# Reshaping a nanobody against an Aquimarina repeat protein

The surface this nanobody covers is mostly helical, with leucine, isoleucine and tyrosine side chains set among polar and charged neighbors, plus a few loop residues. It belongs to a tetratricopeptide repeat protein from Aquimarina, and the sequence here may be just one domain.

Target sequence: MRNLFLLFSLTLLVSCKSDNSNNFLENHDHSKHINHKIRNKKAIEFYNKGVKLLKQQDLDSAKVYFYKSLKQEKNSIVLNELGTMALSKNNYQEALNYFNDGIKQEFEYWPSHINKSRTFILSSHFESAEQTLKSMLLKCESDYWKAYANLHLTYIYTNGILNCKKAKESANKAVFIKNDIELKNQYESIIKEKVKYCD

Starting nanobody: EVQLLESGGGLVQPGGSLRLSCAASGFILFFARMSWVRQAPGKGPEWVSAILGFSPYADYADSVKGRFTISRDNSKNTLYLQMNSLRAEDTAVYYCAKEVVSDGKNSLYRGQGTLVTVSS

Here is the predicted structure of the unmutated complex.
């Protein structure tokens, strides 16, 4: 709603719908489940420019605008973007620093927790990935984010820690993710392909 | 078990286009860093492109930048390589590969490959 509300303004509607970066990725839009927003007007403008450049894969320019945004207002949304950019370059420690800063800034900005655990997954630190998600789940009350965290735990238990009991438990807790039509097939693939080997 | 099945190769004239597909099973494509690697006849393997797990970020070898596009469809668990403006030197067997990090070291699990021949 916050970012989509800004996108529905005349200025944001014109600026956000014409770029061609959608050709590189599936649109997997978590925005319905994010209540956080950037409040400072200049910070929003710089953030939006950074996002557009990121979609065009101009990472150097995107980073400049994300720093300009942070100078106006420190916030977890921009810190999360910087973290994913660092992760894209295999800079795992830099990515963790950004995601940790995002968690310190706004603990209930759940994307930072997910991306922190993804950083641990990609660097084969599966127990650290597990702990990150369990800490998130202690405070998370969103059905969507709880299910998404449990989807990642299911991956961890079937690809890193290799624990069938925990894989089944987390898979059962991830069922709500099927309500997201873009993730439904991914959820069903994981359950059929990996959890079935546990019996 | 992890399986990668490449398809879409064939014979094409210089300047033409091909789209390679890589059907993945035994793991969730979205969670993995994936790459395309090619091996021309009589040469060693050459990295072509990679796409980071969880992320839209893609990276390309200089020799293919602006001509090739890596992408994935998470609903189909399939990786793609769109190849445009093909040249004779692009002739190779193309492999889809899953990156595996173990104890700080990277390795690749790859499929059987698909042959691309660029010839007039």
């Amino acid at each position: 709603m916050r970012n989509l509300f800004l996108l529905f303004s005349l200025t944001l509607l014109v600026s956000c719908k014409s770029d061609n970066s959608n050709n590189f990725l599936e649109n997997h839009d978590h925005s319905k489940h994010i209540n956080h927003k950037i409040r400072n007007k200049k910070a929003i403008e710089f953030y939006n420019k950074g996002v557009k450049l990121l979609k065009q894969q101009d990472l150097d320019s995107a980073k400049v605008y994300f720093y300009k945004s942070l100078k106006q207002e420190k916030n977890s949304i921009v810190l999360n973007e910087l973290g994913t950019m660092a992760l894209s370059k295999n800079n795992y420690q830099e990515a963790l620093n950004y995601f940790n800063d995002g968690i310190k800034q706004e603990f209930e900005y759940w994307p930072s927790h997910i991306n922190k655990s993804r950083t641990f997954i990609l660097s084969s630190h599966f127990e650290s990935a597990e702990q990150t998600l369990k800490s998130m789940l202690l405070k998370c009350e969103s059905d969507y984010w709880k299910a998404y965290a449990n989807l990642h735990l299911t991956y961890i238990y079937t690809n890193g820690i290799l624990n069938c009991k925990k894989a089944k438990e987390s898979a059962n807790k991830a069922v709500f993710i099927k309500n997201d039509i873009e993730l439904k097939n991914q959820y069903e693939s994981i359950i059929k392909e990996k959890v079935k080997y546990c019996d | 078990e992890v399986q990668l099945l490449e398809s879409g190769g064939g014979l094409v004239q210089p300047g033409g286009s091909l789209r390679l597909s890589c059907a993945a099973s035994g793991f969730i494509l979205f969670f993995a860093r994936m790459s395309w690697v090619r091996q021309a006849p009589g040469k060693g393997p050459e990295w072509v492109s990679a796409i980071l797990g969880f992320s839209p970020y893609a990276d390309y070898a200089d020799s293919v930048k602006g001509r090739f596009t890596i992408s994935r469809d998470n609903s189909k668990n399939t990786l793609y390589l769109q190849m445009n403006s093909l040249r004779a030197e692009d002739t190779a067997v193309y492999y889809c590969a899953k990156e595996v990090v173990s104890d700080g070291k990277n390795s690749l699990y790859r499929g059987q490959g698909t042959l691309v021949t660029v010839s007039s």

All three binding loops reach the target: CDR1 through positions 26 to 33, CDR2 through 52 to 57, and CDR3 through 101. Each step makes replacements in the parent sequence, the best design so far, and is compared with it. Structures and binding outcomes alike are computed, not measured.

## 1. What does I28R + L52H + G53F do?

It ranks lower. In the parent sequence, binder Ile28 rests against target Tyr155, Gln186 and Ile190, while binder Leu52 meets target Ser88. The variant has no reliable placement, so burying a charge at 28 or crowding position 53 are only possible explanations.

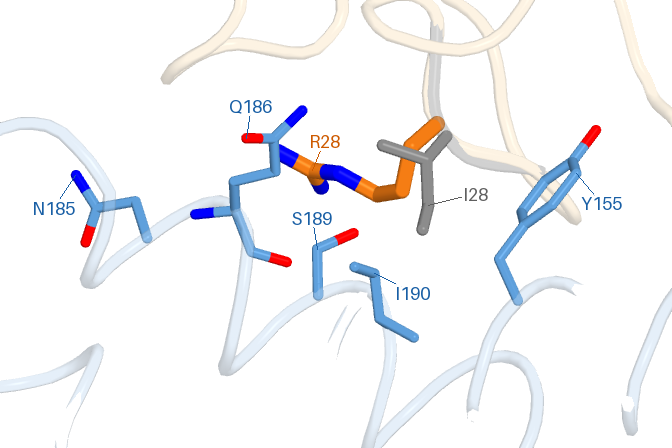
I28R is overlaid on the earlier pose, old side chain gray and new orange, with target Tyr155, Gln186 and Ile190 in blue. Only one of the repeated predictions is pictured each time, with dashes for its possible hydrogen bonds; some don't hold up in repeat predictions, and the text doesn't count them.

## 2. How does F31Q + Y57T fare?

The pair is predicted to bind worse, and its position is uncertain. Two binder rings disappear: Phe31, which lies against target His152 and Tyr155, and Tyr57, which touches target Leu59 and Ser88 and hydrogen-bonds to Lys89. Smaller polar groups probably cover those surfaces poorly.

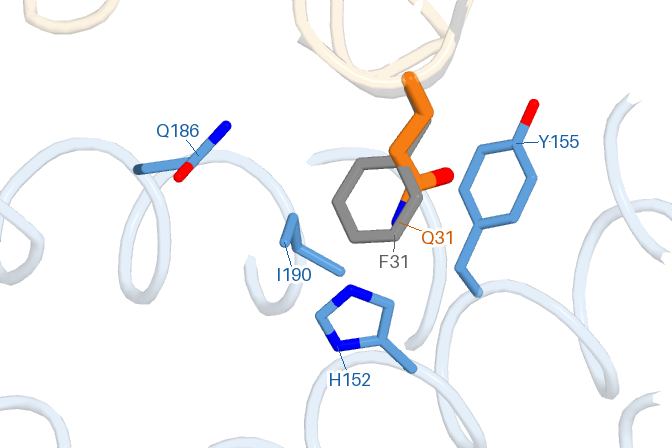
F31Q is overlaid on the earlier pose beside target His152 and Tyr155.

## 3. What happens with F54L + Y57R?

This variant ranks lower. Binder Phe54 normally sits against target Arg118, Ile121 and Leu122. Leucine keeps its greasy character, but arginine at 57 may put positive charge near target Lys89. Without a dependable model, neither replacement can be singled out.

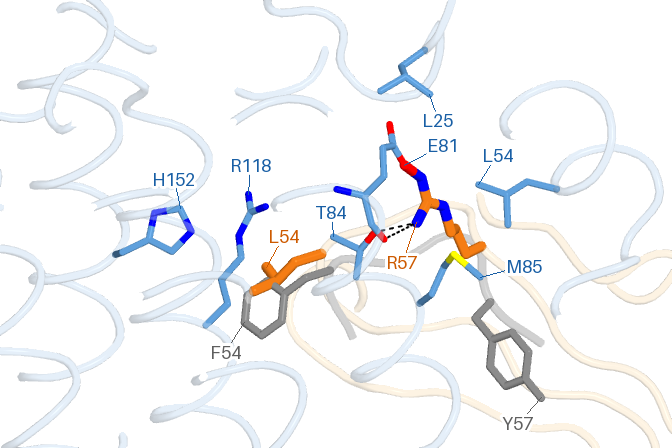
F54L + Y57R appears with target Leu25, Glu81 and Arg118.

## 4. Where does Y57N + A58N rank?

Lower than the parent sequence, with no settled pose. Binder Ala58 only grazes target Gln57, so the likelier cost is at 57, where asparagine can hydrogen-bond but lacks tyrosine's reach and broad face.

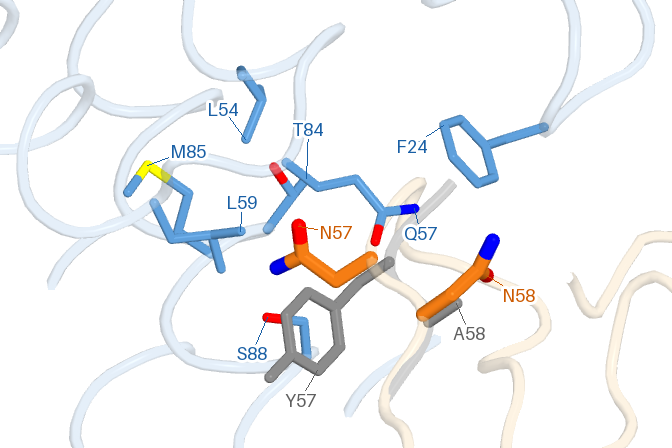
Y57N + A58N is overlaid on the earlier pose near target Gln57, Leu59 and Ser88.

## 5. What comes of F30E + F54Y?

Predicted binding is worse. Binder Phe30 leans on target Arg118 and Gln186. Glutamate could in principle pair with that arginine, but no convincing arrangement emerges. Losing the ring may hurt, as may adding a hydroxyl at 54.

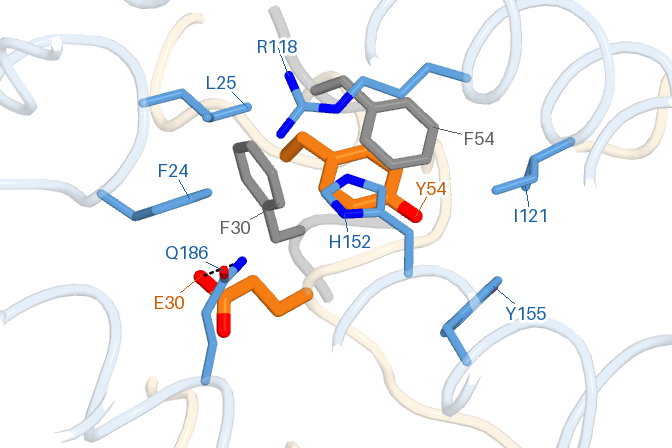
F30E + F54Y is shown with target Arg118, Ile121 and Gln186.

## 6. How does R33Y + Y57S compare?

It ranks lower and cannot be placed reliably. Both original side chains hydrogen-bond to the target, binder Arg33 to Asn90 and binder Tyr57 to Lys89. Their differently shaped replacements may miss those partners.

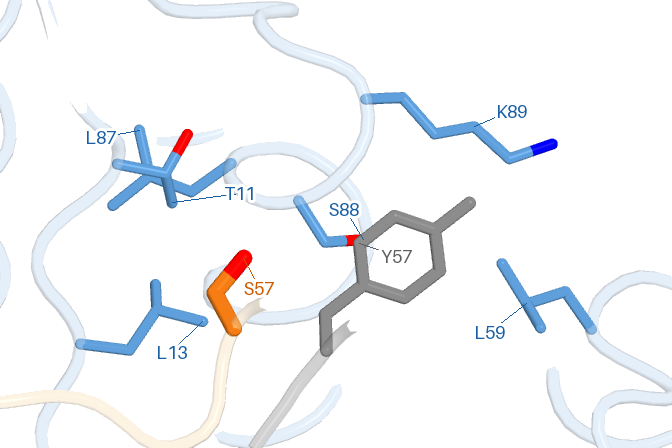
Y57S is shown with target Leu59, Ser88 and Lys89.

## 7. What about G26Q + L52S + G53L?

The trio is predicted to bind worse. The backbone of binder Gly26 hydrogen-bonds to target Lys194, and binder Gly53 brushes target Leu122. Glycine allows turns that other residues resist, so the loops may be distorted, though the model is too uncertain to tell.

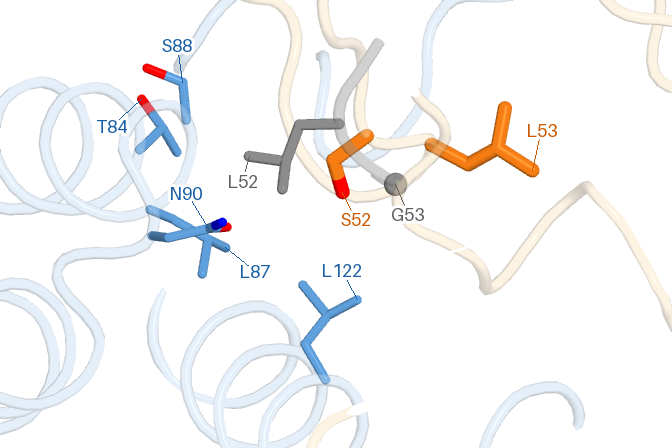
L52S + G53L appears with target Ser88 and Leu122.

## 8. What does I28L + F54I change?

The ranking stays about level, and the parent sequence is kept. In a shifted pose, binder Leu28 retains only target Ile190, and binder Ile54 only target Arg118. Binder Leu52 picks up target Leu122, perhaps offsetting those losses.

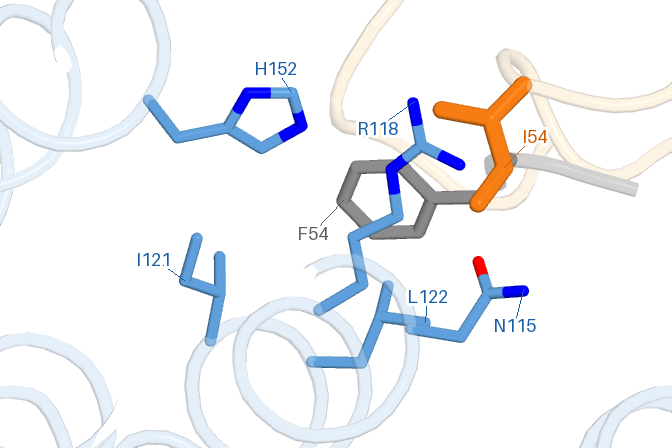
F54I is shown with target Arg118, Ile121 and Leu122.

## 9. How does I28T + L52T + F54M fare?

It ranks about the same and is not carried forward. As the nanobody shifts, its Thr28 trades packing for a hydrogen bond to target Ser189, and its Thr52 makes only glancing contact. Binder Met54 keeps phenylalanine's partners and adds a backbone hydrogen bond to target Arg118, suggesting that a flexible nonpolar chain can stand in for this ring.

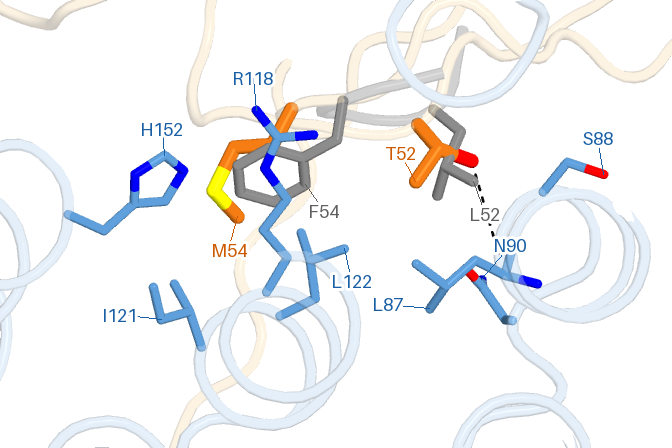
L52T + F54M appears with target Ser88, Arg118 and Leu122.

## 10. What follows from Y57D + A58N?

The design ranks lower, with no trustworthy placement. Aspartate might seem a partner for target Lys89, but it is short and costly to bury, probably a poor substitute for a ring beside target Leu59.

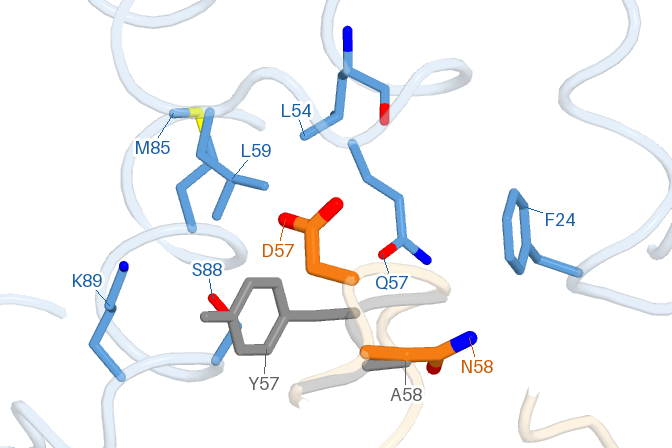
Y57D + A58N is overlaid on the earlier pose near target Leu59, Ser88 and Lys89.

## 11. Where does I28F + S102E rank?

Far higher, and it becomes the parent sequence. Binder Phe28 keeps target Tyr155 and Ile190, exchanging Gln186 for Ser189 and Glu193. Binder Ser102 only skimmed target Ser124, and Glu102 finds no steady partner. The broader ring therefore looks the likelier contributor, although neither replacement is tested alone.

The pose also shifts. Binder Arg33 gains a hydrogen bond to the backbone of target Ser88, binder Leu52 moves from that serine to target Leu122, and binder Phe54 leaves target Ile121.

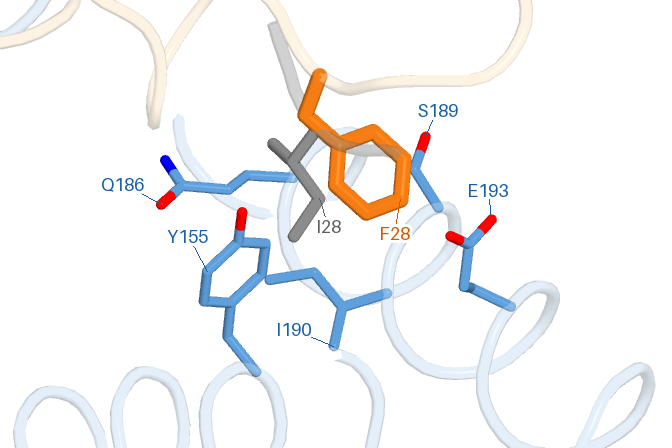
I28F is shown with target Tyr155, Ser189, Ile190 and Glu193.

## 12. What does F54D + Y57V do?

It is predicted to bind worse. Binder Phe54 had covered target Leu87, Arg118 and Leu122, and binder Tyr57 had covered target Leu54, Thr84 and Ser88. The nanobody moves, and both replacements merely graze the target. A nearby arginine apparently does not make this leucine-lined patch suit aspartate.

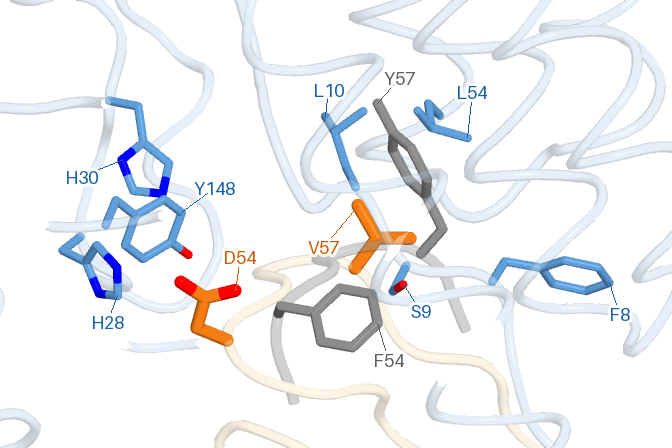
F54D + Y57V appears with target His28, Leu54 and Tyr148.

## 13. How does F30L + F54Y compare?

It ranks far lower, despite the conservative chemistry. Binder Phe30 had touched target Leu25, Arg118 and Gln186, and the variant gives no reliable contacts to compare. As in step 5, losing that ring cannot be separated from adding a hydroxyl at 54.

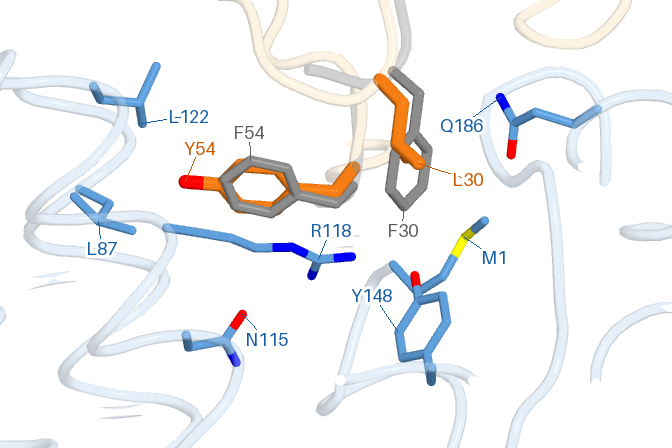
F30L + F54Y is shown with target Leu87, Arg118, Leu122 and Gln186.

## 14. What happens with S55Y + P56R + V101Y?

This design is predicted to bind far better, and all three replacements carry forward. Binder Ser55 had offered a backbone hydrogen bond to target Phe24. Tyrosine instead spreads across target Glu81, Thr84, Met85 and Ser88, hydrogen-bonding to the glutamate. Binder Tyr101 keeps valine's contacts with target Ser123 and Ser124 while also reaching Tyr92. Binder Arg56, like the proline before it, makes little contact.

The added aromatic surface plausibly explains the gain, but the individual shares are unknown.

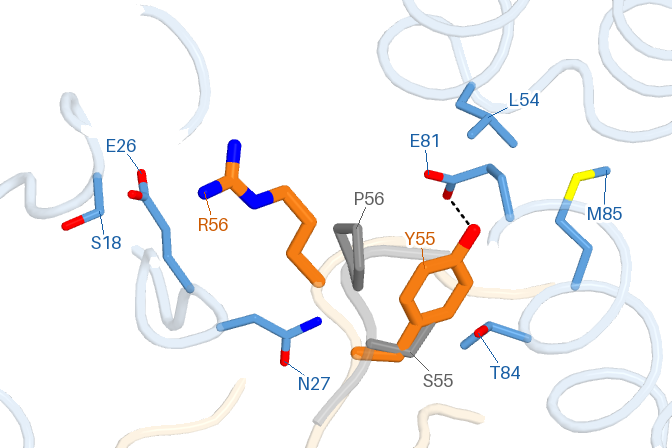
S55Y + P56R appears with target Glu26, Glu81, Thr84 and Met85.

## 15. What comes of Y57W + A58T?

The pair ranks higher and joins the parent sequence. Binder Tyr57 had been resting on target Leu54 and Lys55, whereas tryptophan settles on target Ser88. Binder Ala58 hardly touched the target, and threonine has no lasting contact.

The benefit may come from the accompanying shift in pose. Binder Arg33 gains a hydrogen bond to the backbone of target Leu87, and binder Phe54 pairs backbones with target Asn27, although binder Phe30 loses target Arg118.

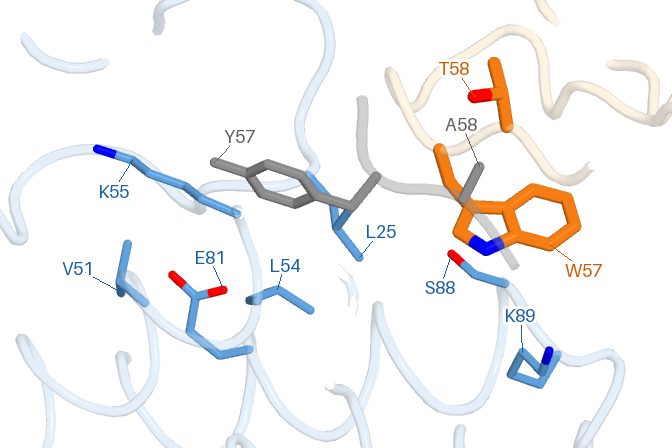
Y57W + A58T is shown with target Leu54, Lys55 and Ser88.

## 16. What does R56A + Y101W change?

Predicted binding gets worse. In the current parent sequence, binder Arg56 lies along target Leu25 and hydrogen-bonds to the backbone of target Phe24. Alanine loses both, retaining only a backbone bond to Leu25. Binder Trp101 keeps tyrosine's partners, so trimming the arginine is the likelier cause.

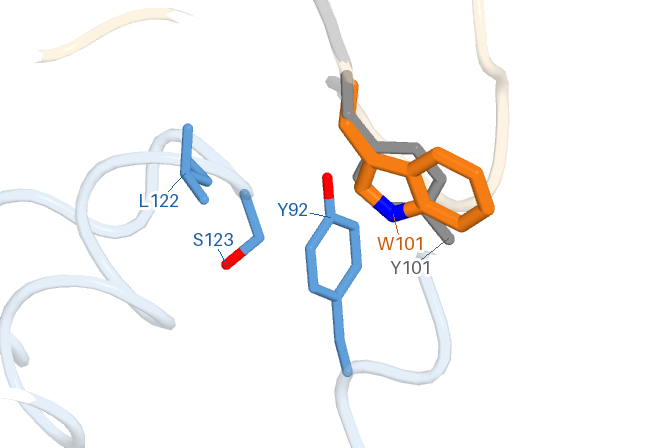
Y101W appears with target Tyr92, Leu122 and Ser123.

## 17. How does F31W + F54E + W57S fare?

It ranks far lower, and no dependable pose emerges. Tryptophan may crowd the space binder Phe31 fills among target Ile121, His152, Tyr155 and Ile190. Meanwhile, glutamate brings charge to a largely nonpolar patch, and serine removes the ring covering target Ser88.

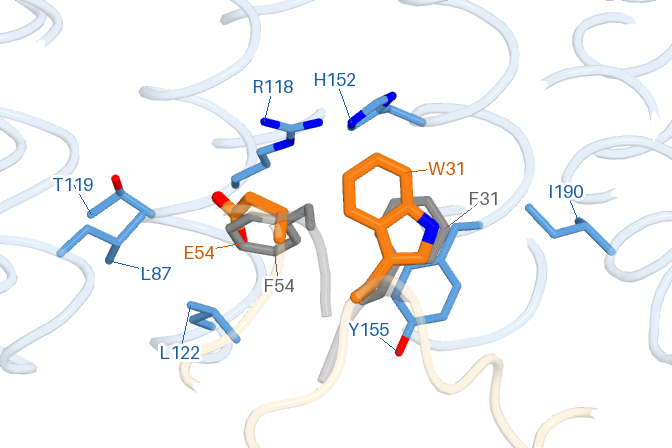
F31W + F54E is overlaid on the earlier pose near target Arg118, Leu122, His152 and Tyr155.

## What this target wants from a binder

The best design comes from step 15 and is predicted to bind far better than the start. It carries I28F + S55Y + P56R + Y57W + A58T + V101Y + S102E.

Final nanobody: EVQLLESGGGLVQPGGSLRLSCAASGFFLFFARMSWVRQAPGKGPEWVSAILGFYRWTDYADSVKGRFTISRDNSKNTLYLQMNSLRAEDTAVYYCAKEVYEDGKNSLYRGQGTLVTVSS

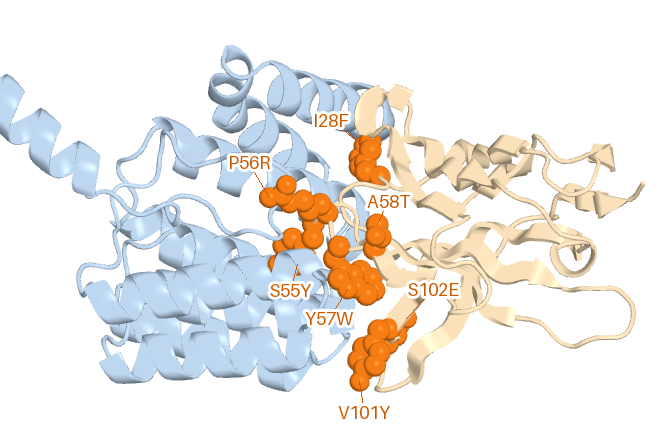
The final complex shows the target in pale blue and the binder in pale orange, with changed side chains as orange spheres.

The predictions favor broad aromatic side chains on the target's helices, supported by hydrogen bonds. Because replacements always come in groups, each positional preference is an inference.

In CDR1, they favor phenylalanine at 28 and 31 around target Tyr155 and Ile190, phenylalanine at 30 beside target Gln186, and arginine at 33 to bond with target Asn90 and the nearby backbone. In CDR2, position 54 suits a nonpolar side chain against target Leu87, Arg118 and Leu122. Tyrosine at 55 ends up covering target Thr84 and Leu87 and bonding to Asn115, arginine at 56 holds the target loop at Phe24 and Leu25, and tryptophan at 57 covers target Ser88. In CDR3, tyrosine at 101 reaches target Tyr92.

The predictions disfavor designs with an acid or tyrosine at 54, a nonaromatic residue at 57, alanine in place of Arg56, bulk at 53, or replacements of the phenylalanines at 30 and 31.